Engineer: The site on this target, an alpha/beta hydrolase from Rarobacter, poses a mixed chemical problem. W129, I73, P11 and P98 offer greasy surface, but K9, R12, R41, E15, D43 and D103 put charges of both signs close by. A binder has to cover the first group without leaving the second unsatisfied. The target sequence is: MHVLLIGGKHPRHKEWIRDLARAFEEAGDDPVIHDYANWDRGDSGTDVLGELAAVADLAETIEGPYAIVAKSIGTAITTIGVARGELRPTRVVFLGIPLSGLDEFSVAVARDLAALPDGVVVQNENDPWGTASEIEEFLAANGASQLRLVTIAGETTHDYLDFEQIVELTHEG
The starting minibinder, 68 residues long, is: SEEAEEEIARALPEGVEEFTVEETMKALEKIAKRLGLSPQEMARILLNILAKYPENPEMAKVIKSYLI

In silico complex, binder last:
């Protein structure tokens, strides 16, 4: 299975996304990593729409159907890209929608969620960027019934490290 | 260290000063490079600051924008 992986923009995600890709490789999948342009500069400044353009170019290299696994701001990139017709995944797995950090993308993401294919949102119960309860309300308010919410009880971080679960949820389609 | 955390906290807005998120994030990157902080160390420090000052929305905005 082809899986396009889109992390958060902060450079700490460079190692995390490679660990996730290895878990997909070990499961027999074909992961494709998006590397943010700011990672080469060693900073966390990013042009989100510029990254979307790079992700869309990367997706063009994939022959056949693909899923997207996206974390944090990567979920906004995916949502906007799908609504624009620039990304065409058969399934999405979202990790930690960063509701309180969306800023100027808040309106676009809210508007565009319903355009996503069937998928899953994994949200740590007390994620500092958005609690699972806040995400549940956000999905319902914006007509995203095609996305099933998986809450990680008791978890308080913005870290999503259960790679076996992520691979399993990606295969559920 | 506590000294690195204090320096980083001083670069963050405290509610009454005009700031831009982008200019503040650039200042944070300069501090991280000067102090030789790995991305993981910088993330840990910023998350500690976020937890320590939960009632500062401008500081939280910068930290959240920096780490997403």

Analyst: One caution applies throughout. Both the structures and the outcomes come from a prediction model's reading of the interface, and nothing here is measured at the bench.

Engineer: Start with L47K. L47 is on the binder's helix 3 and rests against the target's W129. Tell me what L47K does to predicted affinity for the target.

Analyst: It lowers it, by a large margin in the prediction, so the parent sequence stays as it is. The model finds no placement for K47 that it trusts. A likely reason is that lysine brings a charge to a spot where leucine gives W129 a greasy partner.

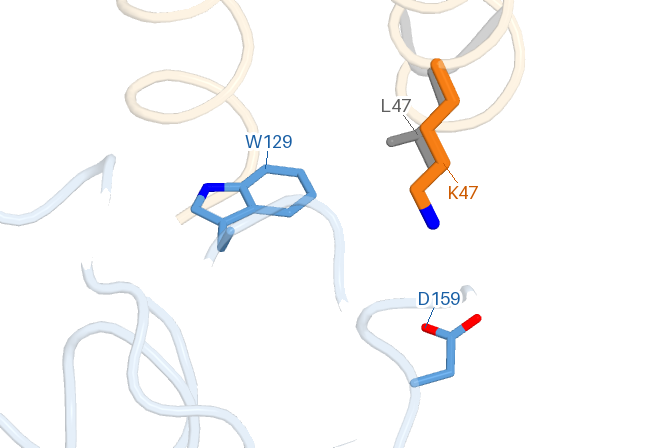
L47K, with the old side chain in gray, the new one in orange and target residues W129 and D159 in blue, the variant laid onto the earlier design's pose. Each close-up shows one of several predicted models, with close polar atoms joined by dashes; some don't hold up in repeat predictions, and the text doesn't count them.

Engineer: Next is A43V, also on helix 3. A43 only grazes the target's H10 and R12. Is the A43V variant predicted to be a stronger or weaker binder than the parent sequence?

Analyst: Weaker, and far so by prediction; the parent sequence is kept. V43 has no reliable position against the target. Valine is bulkier than alanine, so there may be too little room beside H10 and R12.

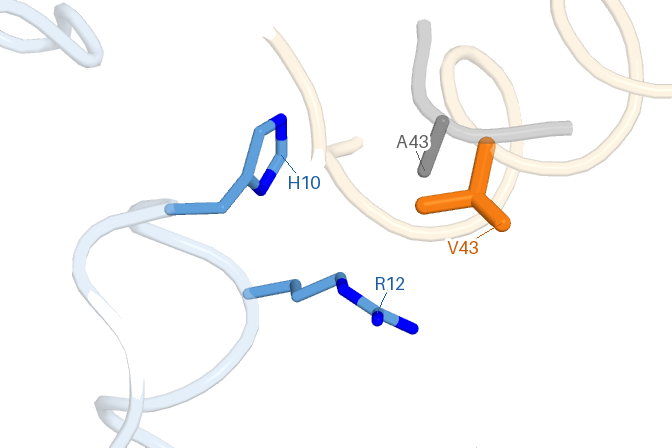
A43V beside target residues H10 and R12.

Engineer: Then I63R, on helix 4. I63 has just a light contact with the target's W129. Where does the I63R variant land relative to the parent sequence?

Analyst: Far below it in the predicted ranking, so I63 stays. Again the model settles on no dependable pose. Arginine replaces a greasy side chain with a long, charged one, which may be unwelcome here, though so light a contact doesn't by itself explain so large a drop.

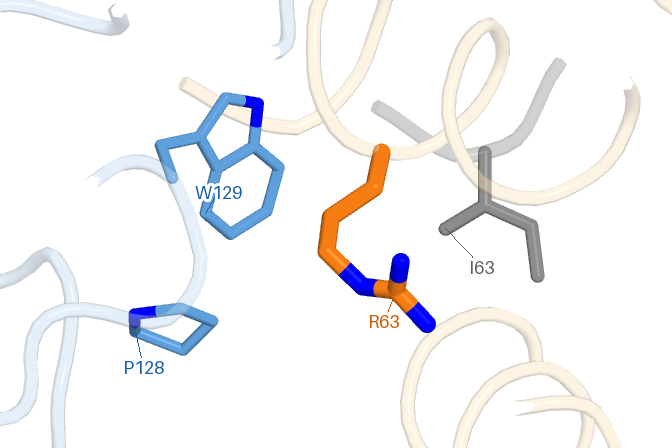
I63R near target residues P128 and W129, the variant laid onto the earlier design's pose.

Engineer: I68 sits in the loop at the binder's C-terminal end. Its side chain lies against the target's K9, I73 and W129, while its backbone hydrogen-bonds with K9 and S72. Does I68Y improve predicted binding to the target?

Analyst: No, the prediction makes it much worse, and the parent sequence is unchanged. Y68 gets no trustworthy placement. Tyrosine is larger and carries a polar hydroxyl, so it may fit poorly where isoleucine fills a compact greasy space.

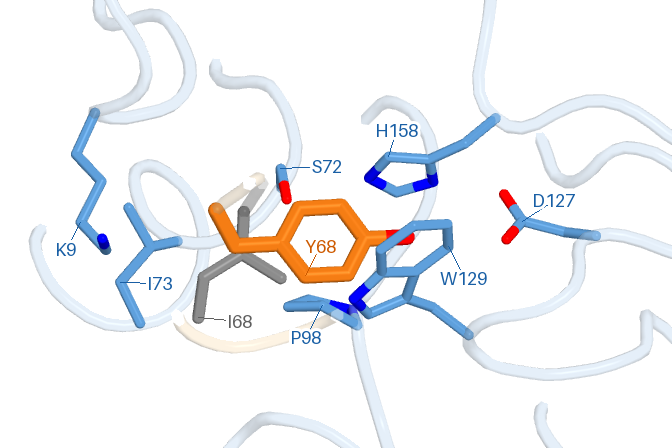
I68Y with target residues K9, S72, I73, P98, D127, W129 and H158, the variant laid onto the earlier design's pose.

Engineer: Now a pair on helix 4, K61F+K64E. K61 comes only marginally near the target's D103. K64 does more: its side chain hydrogen-bonds to S100 and to the backbone of P128, and lies along W129, while its own backbone hydrogen-bonds to W129. Tell me what K61F+K64E does to predicted affinity.

Analyst: It lowers it greatly, by prediction, and neither edit is carried forward. No confident contacts remain for F61 or E64. Swapping K64's positive charge for a negative one could cost those side-chain hydrogen bonds, but the edits come together, so the blame can't be divided between them.

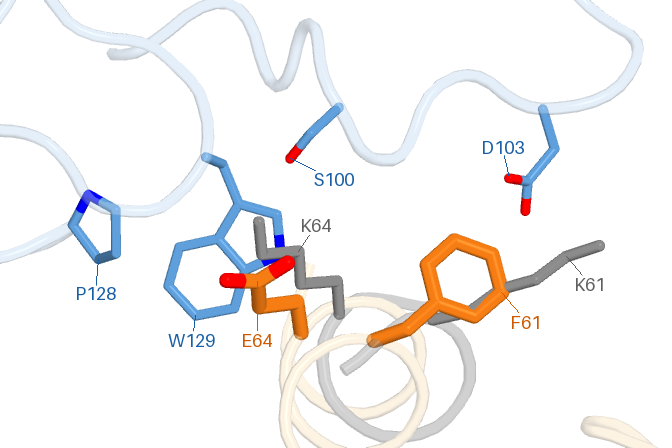
K61F+K64E with target residues S100, D103, P128 and W129.

Engineer: Next to K64 is S65. Its side chain hydrogen-bonds to the target's D103, and its backbone to K9. Is the S65A variant a stronger or weaker predicted binder than the parent sequence?

Analyst: Stronger, according to the prediction, so A65 joins the parent sequence. The backbone hydrogen bond to K9 remains and the side-chain one to D103 is gone. The contacts show a loss and no gain, so they don't explain the improvement; they suggest only that the D103 bond is dispensable.

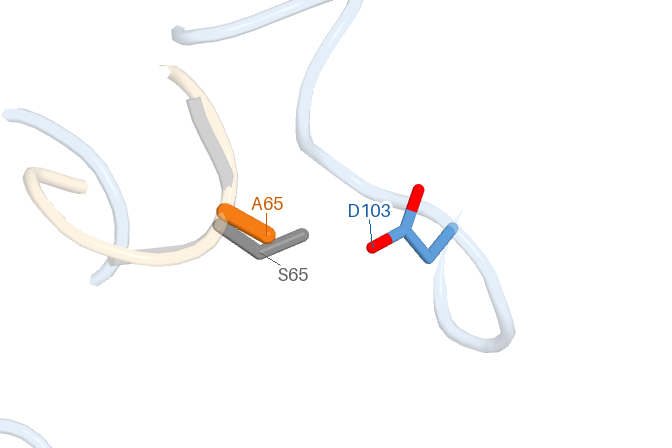
S65A beside target residue D103.

Engineer: With A65 in place, consider E29D on helix 2. E29 lies against the target's D43 and hydrogen-bonds to S44, both to its side chain and to its backbone. Where does the E29D variant land relative to the parent sequence?

Analyst: Above it, in the predicted ranking, and D29 is carried forward. The shorter acid keeps both hydrogen bonds to S44 and now rests against S44 as well as D43. It also holds a negative charge close to D43's own, which should count against it. Perhaps the closer fit to S44 outweighs that, but the contacts don't settle it.

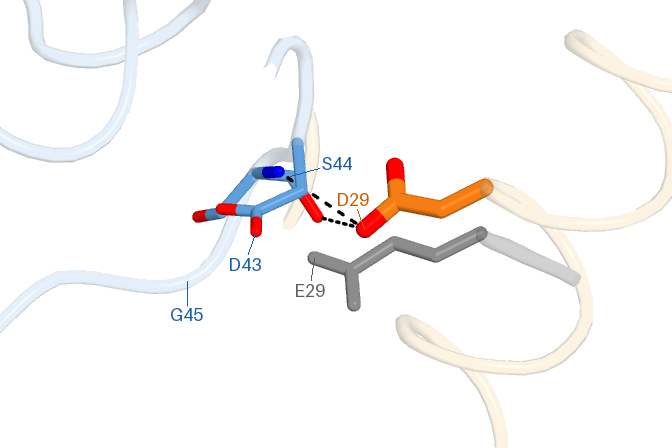
E29D with target residues D43, S44 and G45.

Engineer: Now A9L+L47A. A9, on helix 1, has no steady contact with the target. L47 still covers W129. Does A9L+L47A improve predicted binding?

Analyst: No, it is predicted to make binding far worse, and both edits are dropped. L9 gains no steady contact, while A47 loses W129 and just brushes T156. Alanine is probably too small to replace leucine's greasy surface. A9L is never tried alone, so its share stays unknown.

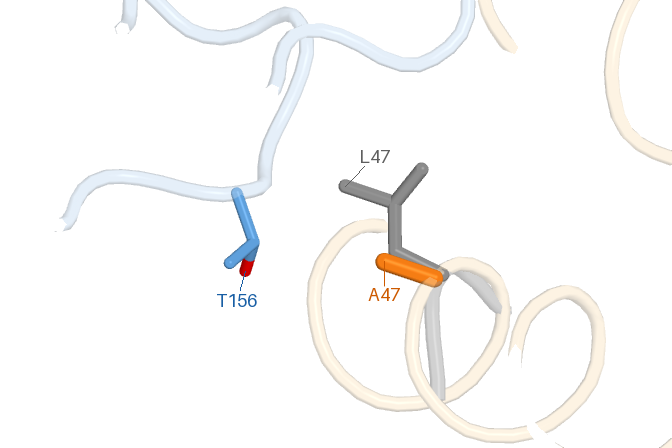
The L47 position in A9L+L47A near target residue T156, the old binder laid onto the new pose.

Engineer: Another pair, P13K+E18R, is on helix 1. Neither P13 nor E18 has a steady contact with the target. Tell me what P13K+E18R does to predicted affinity.

Analyst: It raises it, by prediction, and both edits enter the parent sequence. K13 and R18 make no steady contact either, so the interface offers no explanation. The pair makes the binder less acidic, but whether that matters, or which edit does, can't be told from this variant.

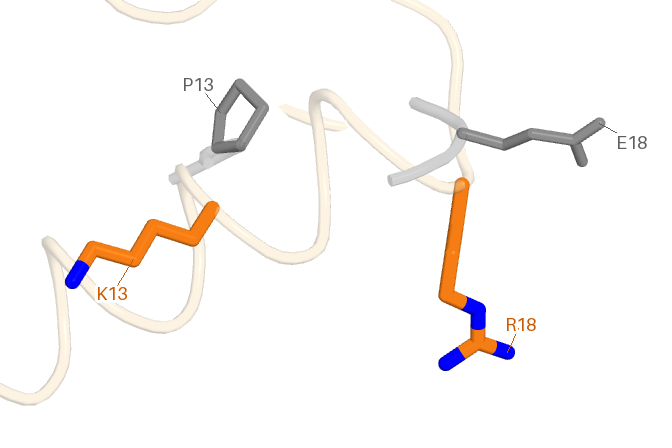
P13K+E18R on the binder, with no target residue close enough to be drawn.

Engineer: Back to the interface with P39Y. P39 is on helix 3 and sits against the target's P11 and R12. Is the P39Y variant a stronger or weaker predicted binder than the parent sequence?

Analyst: Weaker, by a wide margin in the prediction, so P39 stays. Y39 reaches H10 as well as P11 and R12, yet two hydrogen bonds disappear elsewhere: the binder's K33 to the backbone of R41, and its Q40 to E15. The larger ring may gain its contact by disturbing these neighbors.

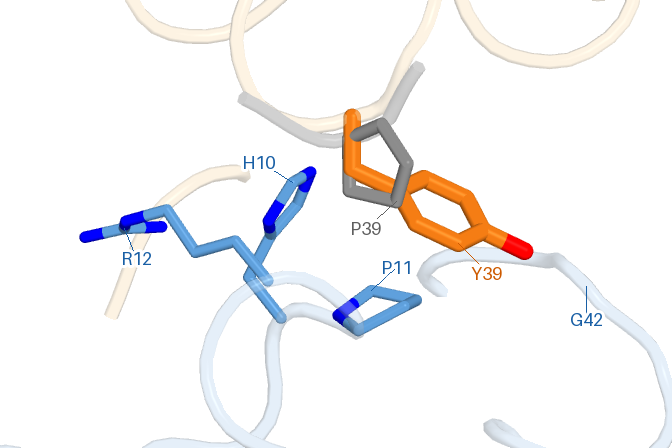
P39Y with target residues H10, P11, R12 and G42.

Engineer: Then D29F. D29 now makes the two side-chain hydrogen bonds to S44 and sits close to D43. Where does the D29F variant land relative to the parent sequence?

Analyst: Below it, in the model's ranking, so D29 remains. F29 spreads over H10, P11, G42, D43 and S44, but it can't make the hydrogen bonds to S44. The backbone hydrogen bonds from the binder's A65 and Y66 to K9 go too, as does Y66's contact with S44. More surface covered doesn't seem to repay lost polar contacts.

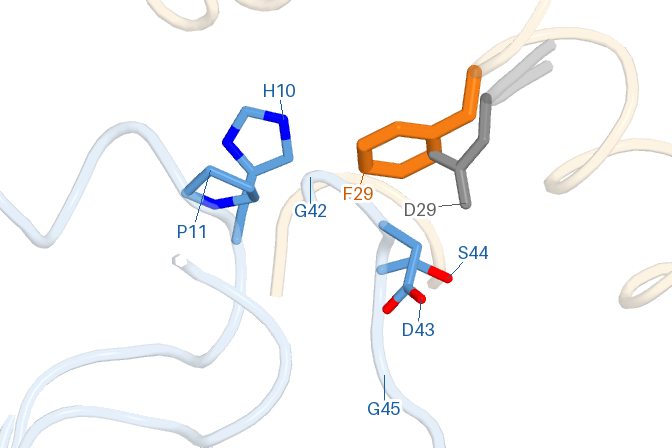
D29F with target residues H10, P11, G42, D43, S44 and G45.

Engineer: I8V is a gentle edit on helix 1, at a residue with no steady target contact. Does I8V improve predicted binding?

Analyst: No, it's predicted to be roughly neutral, and the parent sequence keeps I8. V8 makes no steady contact either. The two side chains are alike in character and differ little in size, which fits the result.

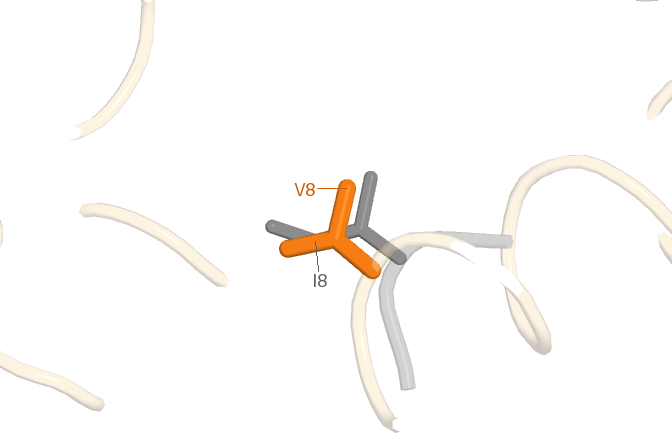
I8V on the binder, with no target residue close enough to be drawn.

Engineer: D29R+P39D changes two contact positions at once. D29 holds S44 beside D43, and P39 covers P11 and R12. Tell me what D29R+P39D does to predicted affinity.

Analyst: It lowers it sharply, by prediction, and neither edit is kept. R29 still lies against D43 and S44, and D39 against P11 and R12, but D29's hydrogen bonds to S44 are lost. So are K33's to R41, Q40's to E15 and Y66's to K9. Opposite charge near D43 evidently isn't enough to rescue the pair, and the damage can't be assigned to one edit.

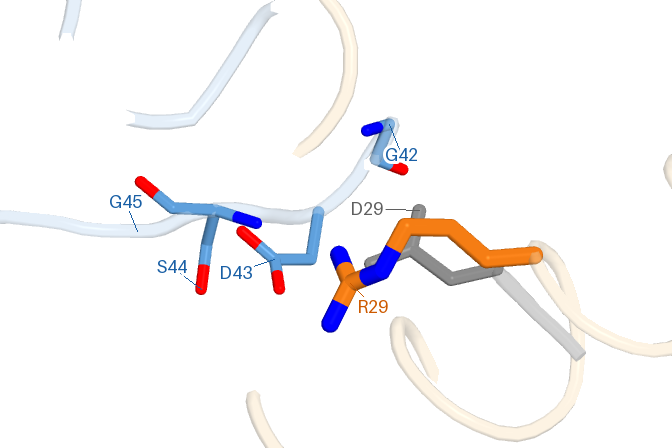
The D29R position in D29R+P39D with target residues G42, D43, S44 and G45.

Engineer: E58K reverses a charge on helix 4, where E58 has no steady target contact. Is the E58K variant a stronger or weaker predicted binder than the parent sequence?

Analyst: Neither; the prediction puts it about on par, and E58 stays. K58 touches nothing steadily, which is consistent with a small effect.

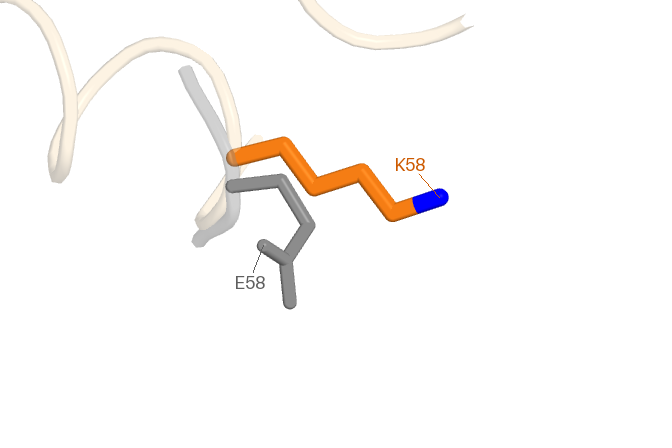
E58K on the binder, with no target residue close enough to be drawn.

Engineer: I68Y deserves another look, because the parent sequence has changed since. I68 now lies against K9, I73, P98 and G101, with its backbone hydrogen-bonded to S72. Where does the I68Y variant land this time?

Analyst: Below the parent sequence, by prediction, so I68 is retained. This time Y68 has a modelled pose: it contacts K9, I73, G101 and W129, and its side chain hydrogen-bonds to the backbone of G101. However, it gives up P98, and the binder's L67 loses its contact with R12. Tyrosine's extra size may be what the site accommodates poorly.

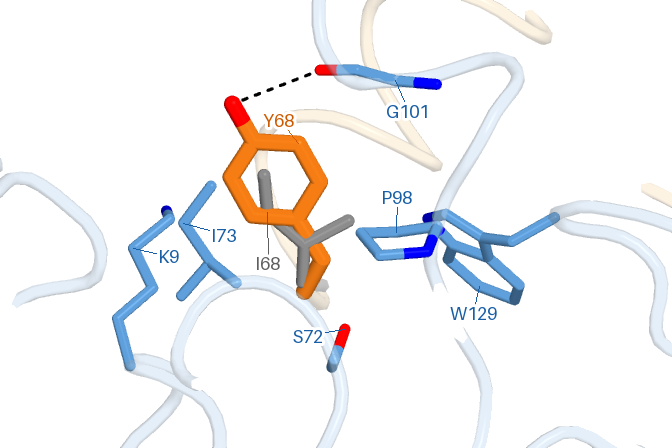
I68Y with target residues K9, S72, I73, P98, G101 and W129.

Engineer: Which design leads overall, then?

Analyst: The one carrying P13K+E18R+E29D+S65A, predicted to be far better than the start, with a confident modelled interface. Its sequence is: SEEAEEEIARALKEGVERFTVEETMKALDKIAKRLGLSPQEMARILLNILAKYPENPEMAKVIKAYLI

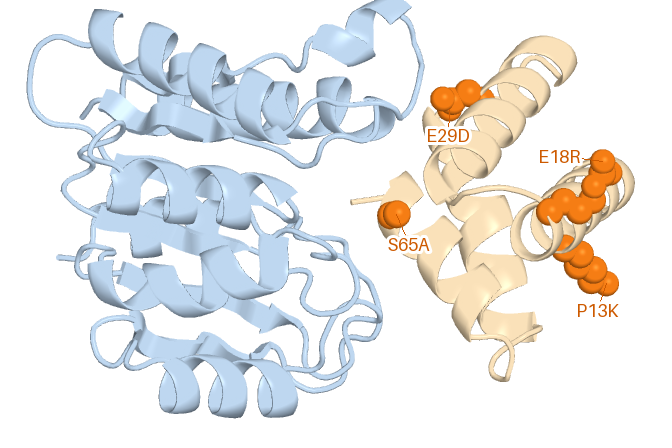
The whole final complex, target in pale blue and binder in pale orange, with the side chains that differ from the start as orange spheres.

Engineer: What does this target want from a binder?

Analyst: The predictions favor a greasy, mid-sized side chain at 47 to cover W129; lysine fails there, and so does alanine, though alanine came with A9L. They favor isoleucine at 68, where tyrosine loses against both parent sequences, and a greasy residue at 63, where arginine loses. Position 43 seems to want something small.

At 29, a short acid that hydrogen-bonds to S44 does best, despite D43 nearby. Phenylalanine covers more surface and still ranks lower; arginine is tested only alongside P39D. Proline suits 39, and tyrosine there is costly. Keep K64 too, with some doubt, since its replacement came with K61F. At 65, alanine is preferred, and the backbone bond to K9 survives.

K33, Q40, Y66 and L67 also carry modelled contacts, but no edit tests them directly. Away from the interface, 8 and 58 tolerate the edits tried, while the gain from 13 and 18 remains unexplained. Above all, avoid placing charge against W129, and avoid adding bulk that costs neighboring hydrogen bonds.